Scientist: What is the target?

Colleague: It is a HigA family addiction module antidote protein from Acetobacter orientalis, possibly a single domain.

Scientist: I have the sequences of the target and a starting nanobody.

Target: MLSNPRPTSTLTRHHHNPTHPGTLLREDVLPAYGATEANVAAQLGIKAQTLAGILAARQPVTPAIAARLGILFGNGPALWLGLQAQYDRVQYTQATD

Nanobody: DVQLVESGGGVVQPGGSLRLSCVASGYTSSDLFMGWYRQAPGKEREKVAHIFGGGNQNYADSAKGRFTISRDESKNTVYLQMNSLRPEDTAAYYCRALTFGKLPRYWGQGTLVTVSS

Predicted starting complex, target first:
């Protein structure tokens, strides 16, 4: 019976800012991928501390990291660059207010 | 913008097989992942299987060895081949896609699978 078909886990945006690519990684992508943070950092060729900063939305996904993410997940760099650019654009717009 | 249509559900006996299909339309160029979830009556929706743009697959423990996720990119379709079905697999099965810049995440309307003698 489909009395309540929607799951409780929704990543609905509740604020003006778009989702940081690190938040998407932490909440959706890594759980679906099924690898540890240490394994992912190694595959990206970055320090675990750098990955942790990205996952906490404290550090940006740089063009170099976007390229590595695109290889790792097979979707190319454009998604990661676009998410970061959307995030940066909103932060910049709000800062100039 | 993005629509997901699931099909292939039905009633089968234990040990039987079904193949679910999920046809996606609309914006899908980001192809981060597509996957299958299920929700039994009175329970929370749970992960079944995911497939990424690079082909990597991940399965819930309950699905390993029995279910296979696959994708036909020419038809923009993701499949779930379910073998050795058990009564506890009875649930509504939902397709999910996570695409570039589009929130909330896209879900289909579901297809019902019933496994009973």
């Amino acid at each position: 019976m489909l009395s309540n078909p929607r799951p409780t886990s929704t990543l609905t945006r509740h604020h003006h800012n778009p989702t940081h690519p690190g938040t998407l990684l932490r909440e959706d992508v890594l759980p679906a991928y099924g690898a540890t943070e240490a394994n992912v950092a190694a595959q990206l060729g970055i320090k675990a501390q750098t990955l942790a900063g990205i996952l906490a939305a404290r550090q940006p996904v740089t063009p170099a990291i976007a390229a590595r993410l695109g290889i790792l997940f097979g979707n190319g760099p454009a998604l990661w660059l676009g998410l970061q650019a959307q995030y940066d654009r909103v932060q910049y717009t709000q800062a100039t207010d | 913008d993005v629509q997901l249509v699931e099909s292939g559900g039905g009633v089968v006996q234990p040990g039987g097989s079904l193949r679910l299909s999920c046809v996606a339309s609309g914006y899908t160029s980001s192809d981060l992942f597509m996957g299958w979830y299920r929700q039994a009556p009175g329970k929370e929706r749970e992960k079944v299987a995911h497939i990424f743009g690079g082909g990597n697959q991940n399965y819930a423990d309950s699905a390993k060895g029995r279910f296979t996720i696959s994708r036909d990119e020419s038809k923009n379709t993701v499949y779930l081949q379910m073998n050795s079905l058990r009564p506890e697999d009875t649930a509504a099965y939902y397709c999910r896609a996570l695409t570039f810049g589009k929130l909330p995440r896209y879900w289909g309307q579901g297809t019902l699978v019933t496994v009973s003698s």

Where is the site?

Colleague: It is mostly helical, covering target residues T23 to Y33 and L72 to Q86, with loops at G74 and N75. Numbering is sequential along each chain, not by an antibody scheme. All structures and changes in binding here are predictions, not measurements.

Scientist: Every substitution is in the nanobody. What about G54S in CDR2, where glycine forms a backbone hydrogen bond with target F73?

Colleague: Predicted binding is stronger. The pose shifts, and serine keeps that bond, touches F73 and adds a hydrogen bond to the target's L72 backbone. A small polar residue probably suits this exposed backbone. We carry it forward.

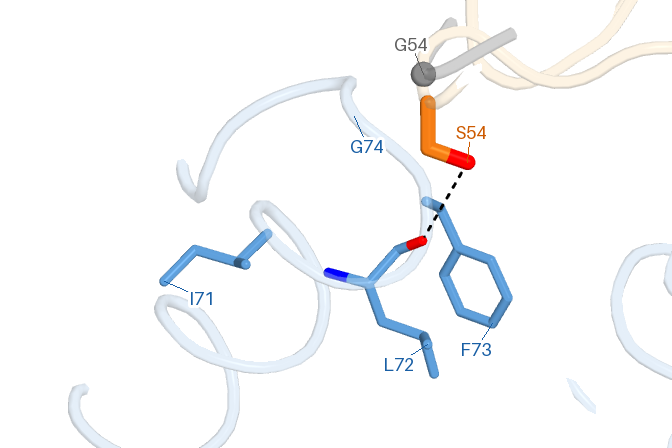
G54S near target L72 and F73, with the old side chain gray, the new one orange and target residues blue. Only one of the repeated predictions is pictured each time, with dashes for its possible hydrogen bonds; some don't hold up in repeat predictions, and the text doesn't count them.

Scientist: And F100L in CDR3? The phenylalanine rests against target A78 and L79.

Colleague: Predicted binding is about the same, so it is not kept. Leucine touches only L79, which suggests the ring is dispensable.

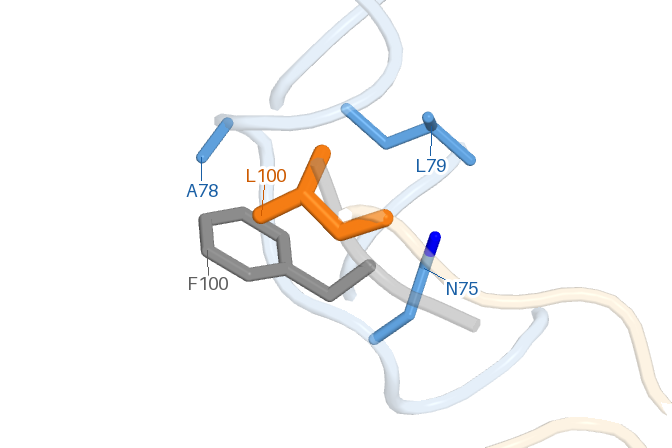
F100L beside target A78 and L79.

Scientist: F33 in CDR1 contacts target A32. What does F33V do?

Colleague: It is predicted to weaken binding. The pose moves and valine only grazes A32, probably being too short to fill the space.

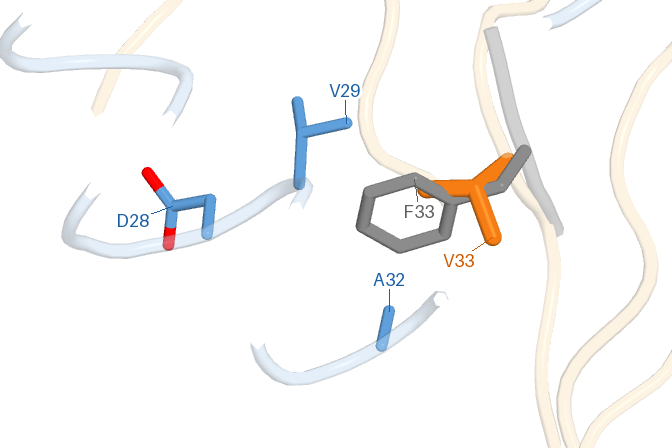
F33V with target D28, V29 and A32.

Scientist: How about N58G in CDR2, where asparagine lies against target Y33?

Colleague: That mutant is a far poorer predicted binder. Glycine makes no lasting target contact, and its flexibility may also loosen this edge of CDR2.

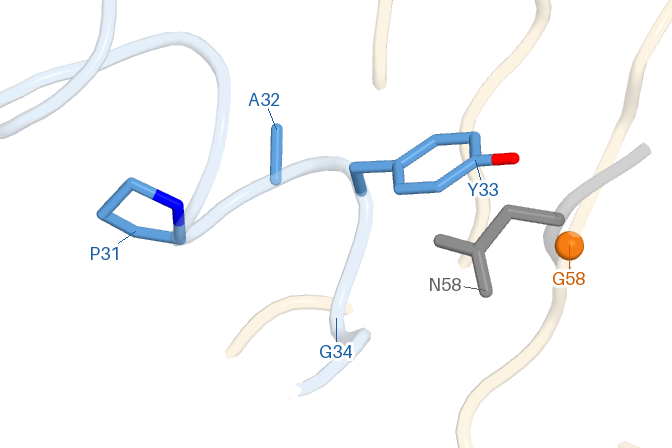
N58G near target A32 and Y33.

Scientist: G53 in CDR2 has a backbone hydrogen bond to target F73. What happens with G53P?

Colleague: It is predicted to stabilize the complex. Proline gives up that bond but nestles against target G74 and N75, while nanobody L32 loses touch with N75. The ring may stiffen CDR2 in a suitable shape. The best design so far now carries G54S and G53P.

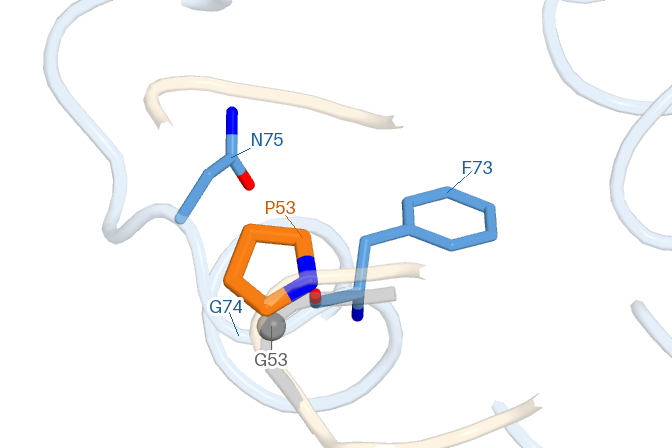
G53P beside target F73, G74 and N75.

Scientist: What about L32M with F52L? L32 in CDR1 has no consistent target contact, while F52 in CDR2 touches target V29, A32, Y33 and F73.

Colleague: By the model, this mutant is much less likely to bind, and no reliable pose emerges. Losing an aromatic ring from that hydrophobic patch is a plausible cause, but neither substitution is tested alone.

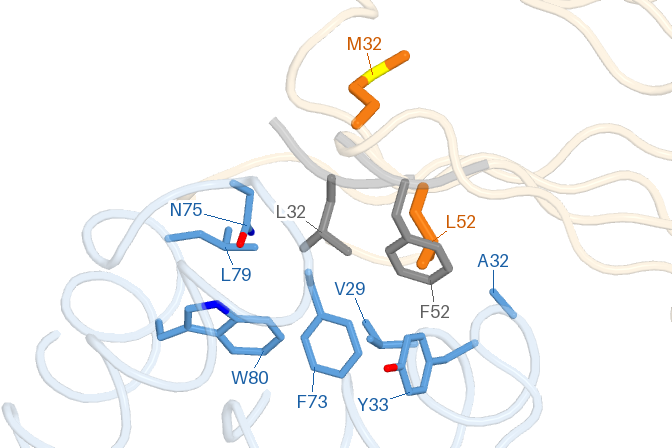
L32M and F52L with target V29, A32, Y33 and F73.

Scientist: L98 in CDR3 leans on target L24. How does L98I fare?

Colleague: Predicted binding is weaker. Isoleucine touches both L24 and D28, so lost contacts don't explain it. Branching close to the backbone may fit poorly here.

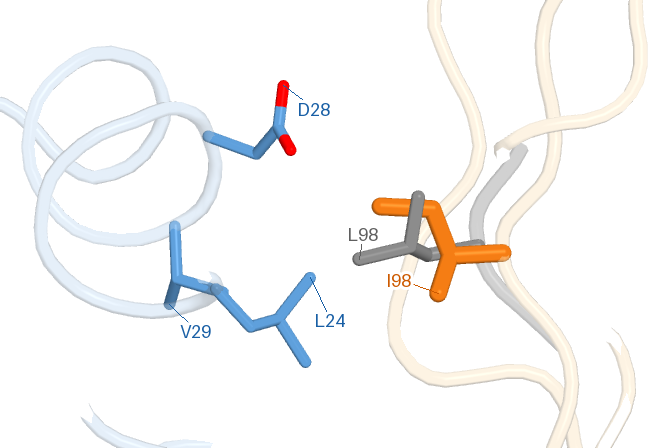
L98I near target L24 and D28.

Scientist: And L32W with S54M? L32 lacks a stable contact, and S54 touches target F73 and shares a backbone hydrogen bond with it.

Colleague: The pair is predicted to weaken binding greatly. The model cannot place the nanobody with confidence. Either larger side chain might crowd its surroundings, and their effects can't be separated.

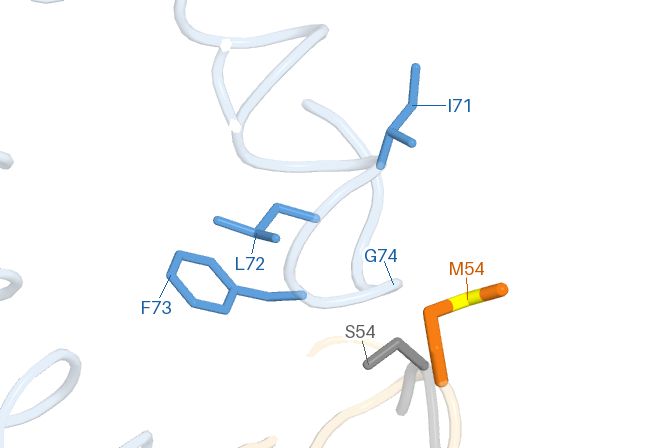
S54M near target L72 and F73, with the mutant laid onto the earlier design's pose.

Scientist: What does F33V do with G53P in place? F33 now meets target D28, V29 and A32.

Colleague: Predicted binding is much weaker. Valine hardly reaches A32, and a new hydrogen bond from nanobody N58 to the target's Y33 backbone does not compensate. The ring's reach seems to matter.

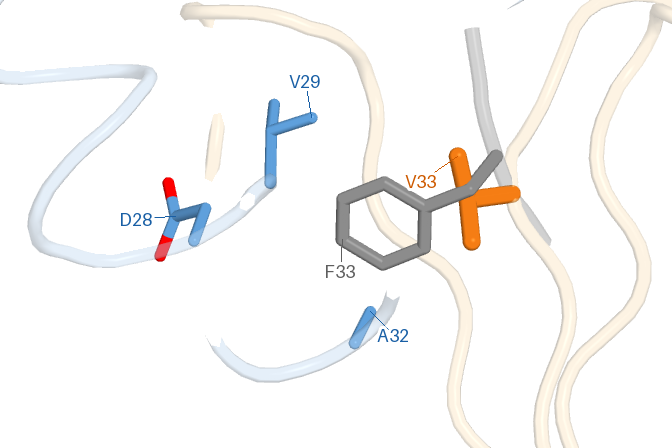
F33V beside target D28, V29 and A32.

Scientist: What about F100W, where phenylalanine currently touches target L79?

Colleague: Predicted binding is essentially unchanged, so F100 stays. In a shifted pose, tryptophan covers L79, G82 and L83 and hydrogen bonds to the G82 backbone. Nanobody P104 gains contact with target L83, and nanobody R105 touches L24 and forms a salt bridge with E27. These extra contacts bring no clear benefit.

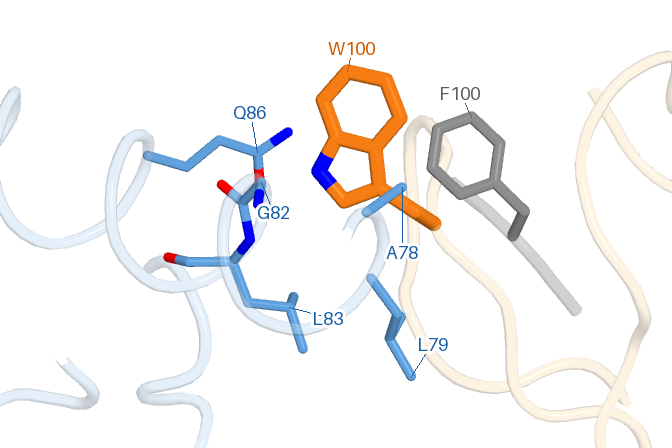
F100W with target L79, G82 and L83.

Scientist: And F33Y with Y106M? F33 sits against target D28, V29 and A32, while Y106 in CDR3 has no regular target partner.

Colleague: This is a poorer predicted binder. The pose changes, though tyrosine keeps those contacts and adds a hydrogen bond to the D28 backbone. M106 stays off the target. Burying a hydroxyl could be costly, or Y106 may support CDR3; the contacts don't settle it.

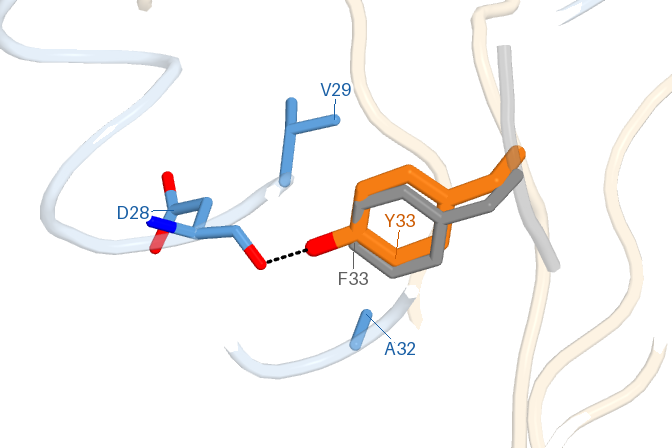
F33Y beside target D28, V29 and A32.

Scientist: R96 in CDR3 forms a salt bridge with target D28. What comes of R96G?

Colleague: It is predicted to destabilize the complex. Glycine loses the contact, the pose shifts, and nanobody L32 regains target N75. The acidic D28 probably benefits from arginine's positive charge.

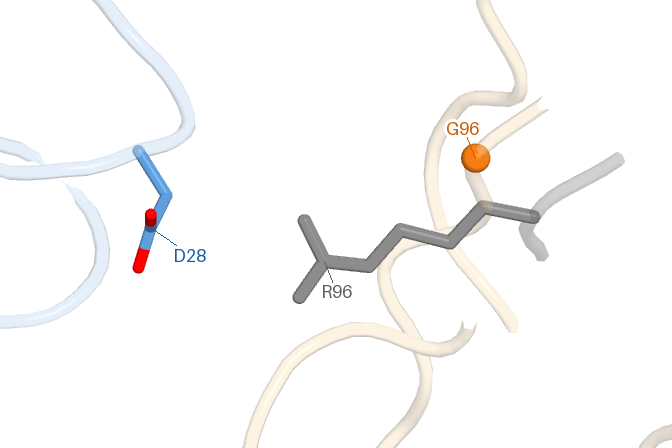
R96G near target D28.

Scientist: How about F100L with L103Q, both in CDR3? F100 touches target L79, and L103 makes no sustained target contact.

Colleague: This mutant is more likely to bind, by the model. L100 spans target L79, G82 and L83, while Q103 stays off the target. Nanobody P104 gains target T19 and L24, and nanobody D31 gains N75, although nanobody N58 leaves Y33. CDR3 may settle more snugly. F100L alone was neutral in an earlier background, so Q103 may contribute, but it is never isolated. Both join the best design so far.

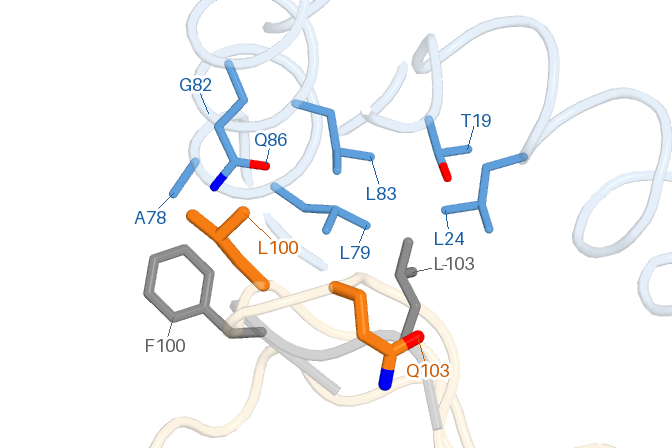
F100L and L103Q with target T19, L24, L79, G82 and L83.

Scientist: L98 now contacts target L24 and D28. What about L98F?

Colleague: Predicted binding holds about level, and leucine stays. Phenylalanine touches the same residues, and nanobody N58 returns to target Y33. There seems to be room for a ring, but no reward.

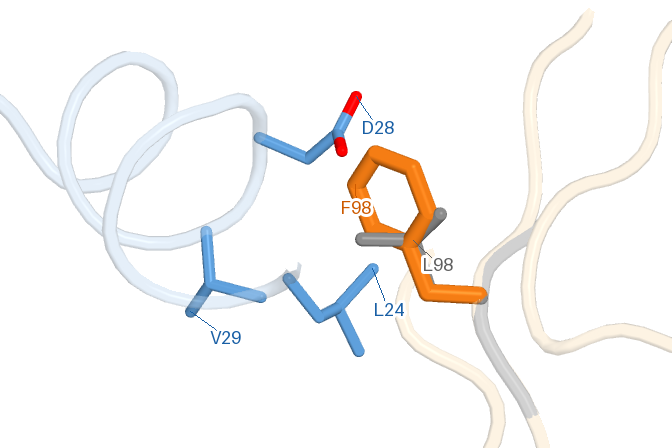
L98F beside target L24 and D28.

Scientist: And G55S in CDR2, where glycine has no persistent target contact?

Colleague: It is predicted to weaken binding. Serine doesn't engage the target either, and nanobody D31 loses target N75. The turn may need a backbone shape that glycine adopts more easily.

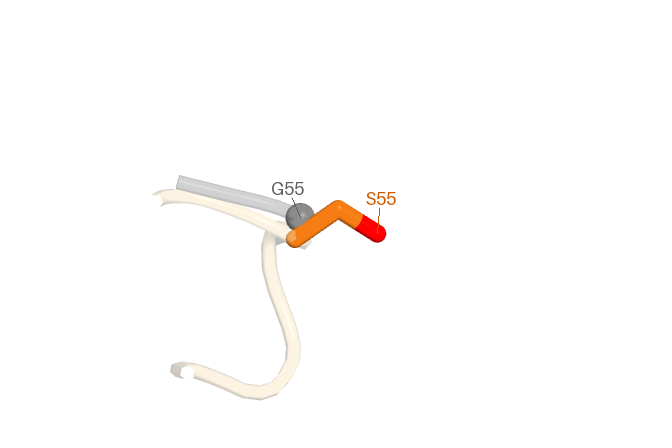
G55S, with no target residue close enough to be drawn.

Scientist: What about L98F with P104R in CDR3? L98 touches target L24 and D28, and P104 touches T19, L24 and L83.

Colleague: Predicted binding is far weaker. The pose shifts, R104 finds no stable partner, and F98 moves to target D28, V29 and A32. Nanobody D31 and P53 lose target N75, and nanobody N58 loses its hydrogen bond to the A32 backbone, despite some gains elsewhere. Since L98F alone is neutral, P104R is the likely cause, perhaps through losing proline's fit and rigidity.

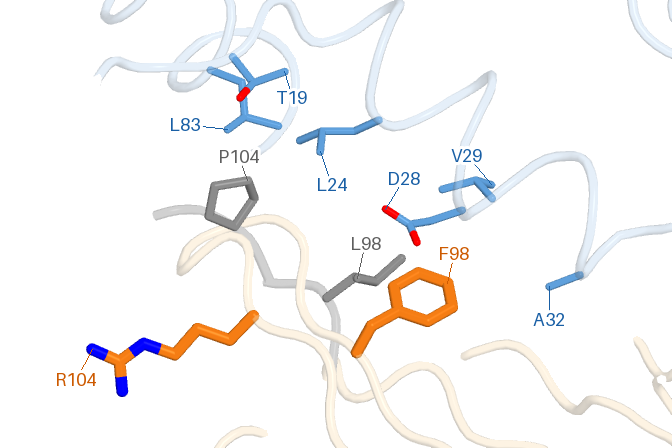
L98F and P104R with target T19, L24, D28, V29, A32 and L83.

Scientist: Which design is best overall?

Colleague: The one with G53P, G54S, F100L and L103Q. It is a far better predicted binder than the start, with a confidently modelled interface.

Final design: DVQLVESGGGVVQPGGSLRLSCVASGYTSSDLFMGWYRQAPGKEREKVAHIFPSGNQNYADSAKGRFTISRDESKNTVYLQMNSLRPEDTAAYYCRALTLGKQPRYWGQGTLVTVSS

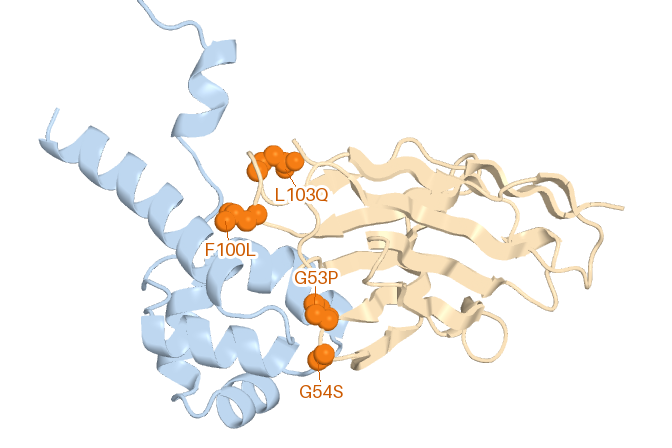
The final complex, with the target pale blue, the nanobody pale orange and side chains that differ from the start as orange spheres.

Scientist: So what does this target want from a binder?

Colleague: The predictions favor large hydrophobic rings over target V29 and F73: phenylalanine at nanobody position 33 and probably at 52. Along the target's F73 to N75 stretch, they favor proline at 53 and serine at 54, followed by glycine at 55. Asparagine at 58 hydrogen bonds to the target's A32 backbone.

In CDR3, they favor positive charge facing target E27 and D28, supplied by R96 and R105, though R105 is never varied. Leucine or phenylalanine at 98 and proline at 104 cover target L24. Position 100 accepts several hydrophobic side chains against L79, with leucine doing best when paired with Q103.

They argue against valine at 33, serine at 55, glycine at 58 or 96, isoleucine at 98 and probably arginine at 104. Extra bulk or contacts alone do not ensure stronger predicted binding.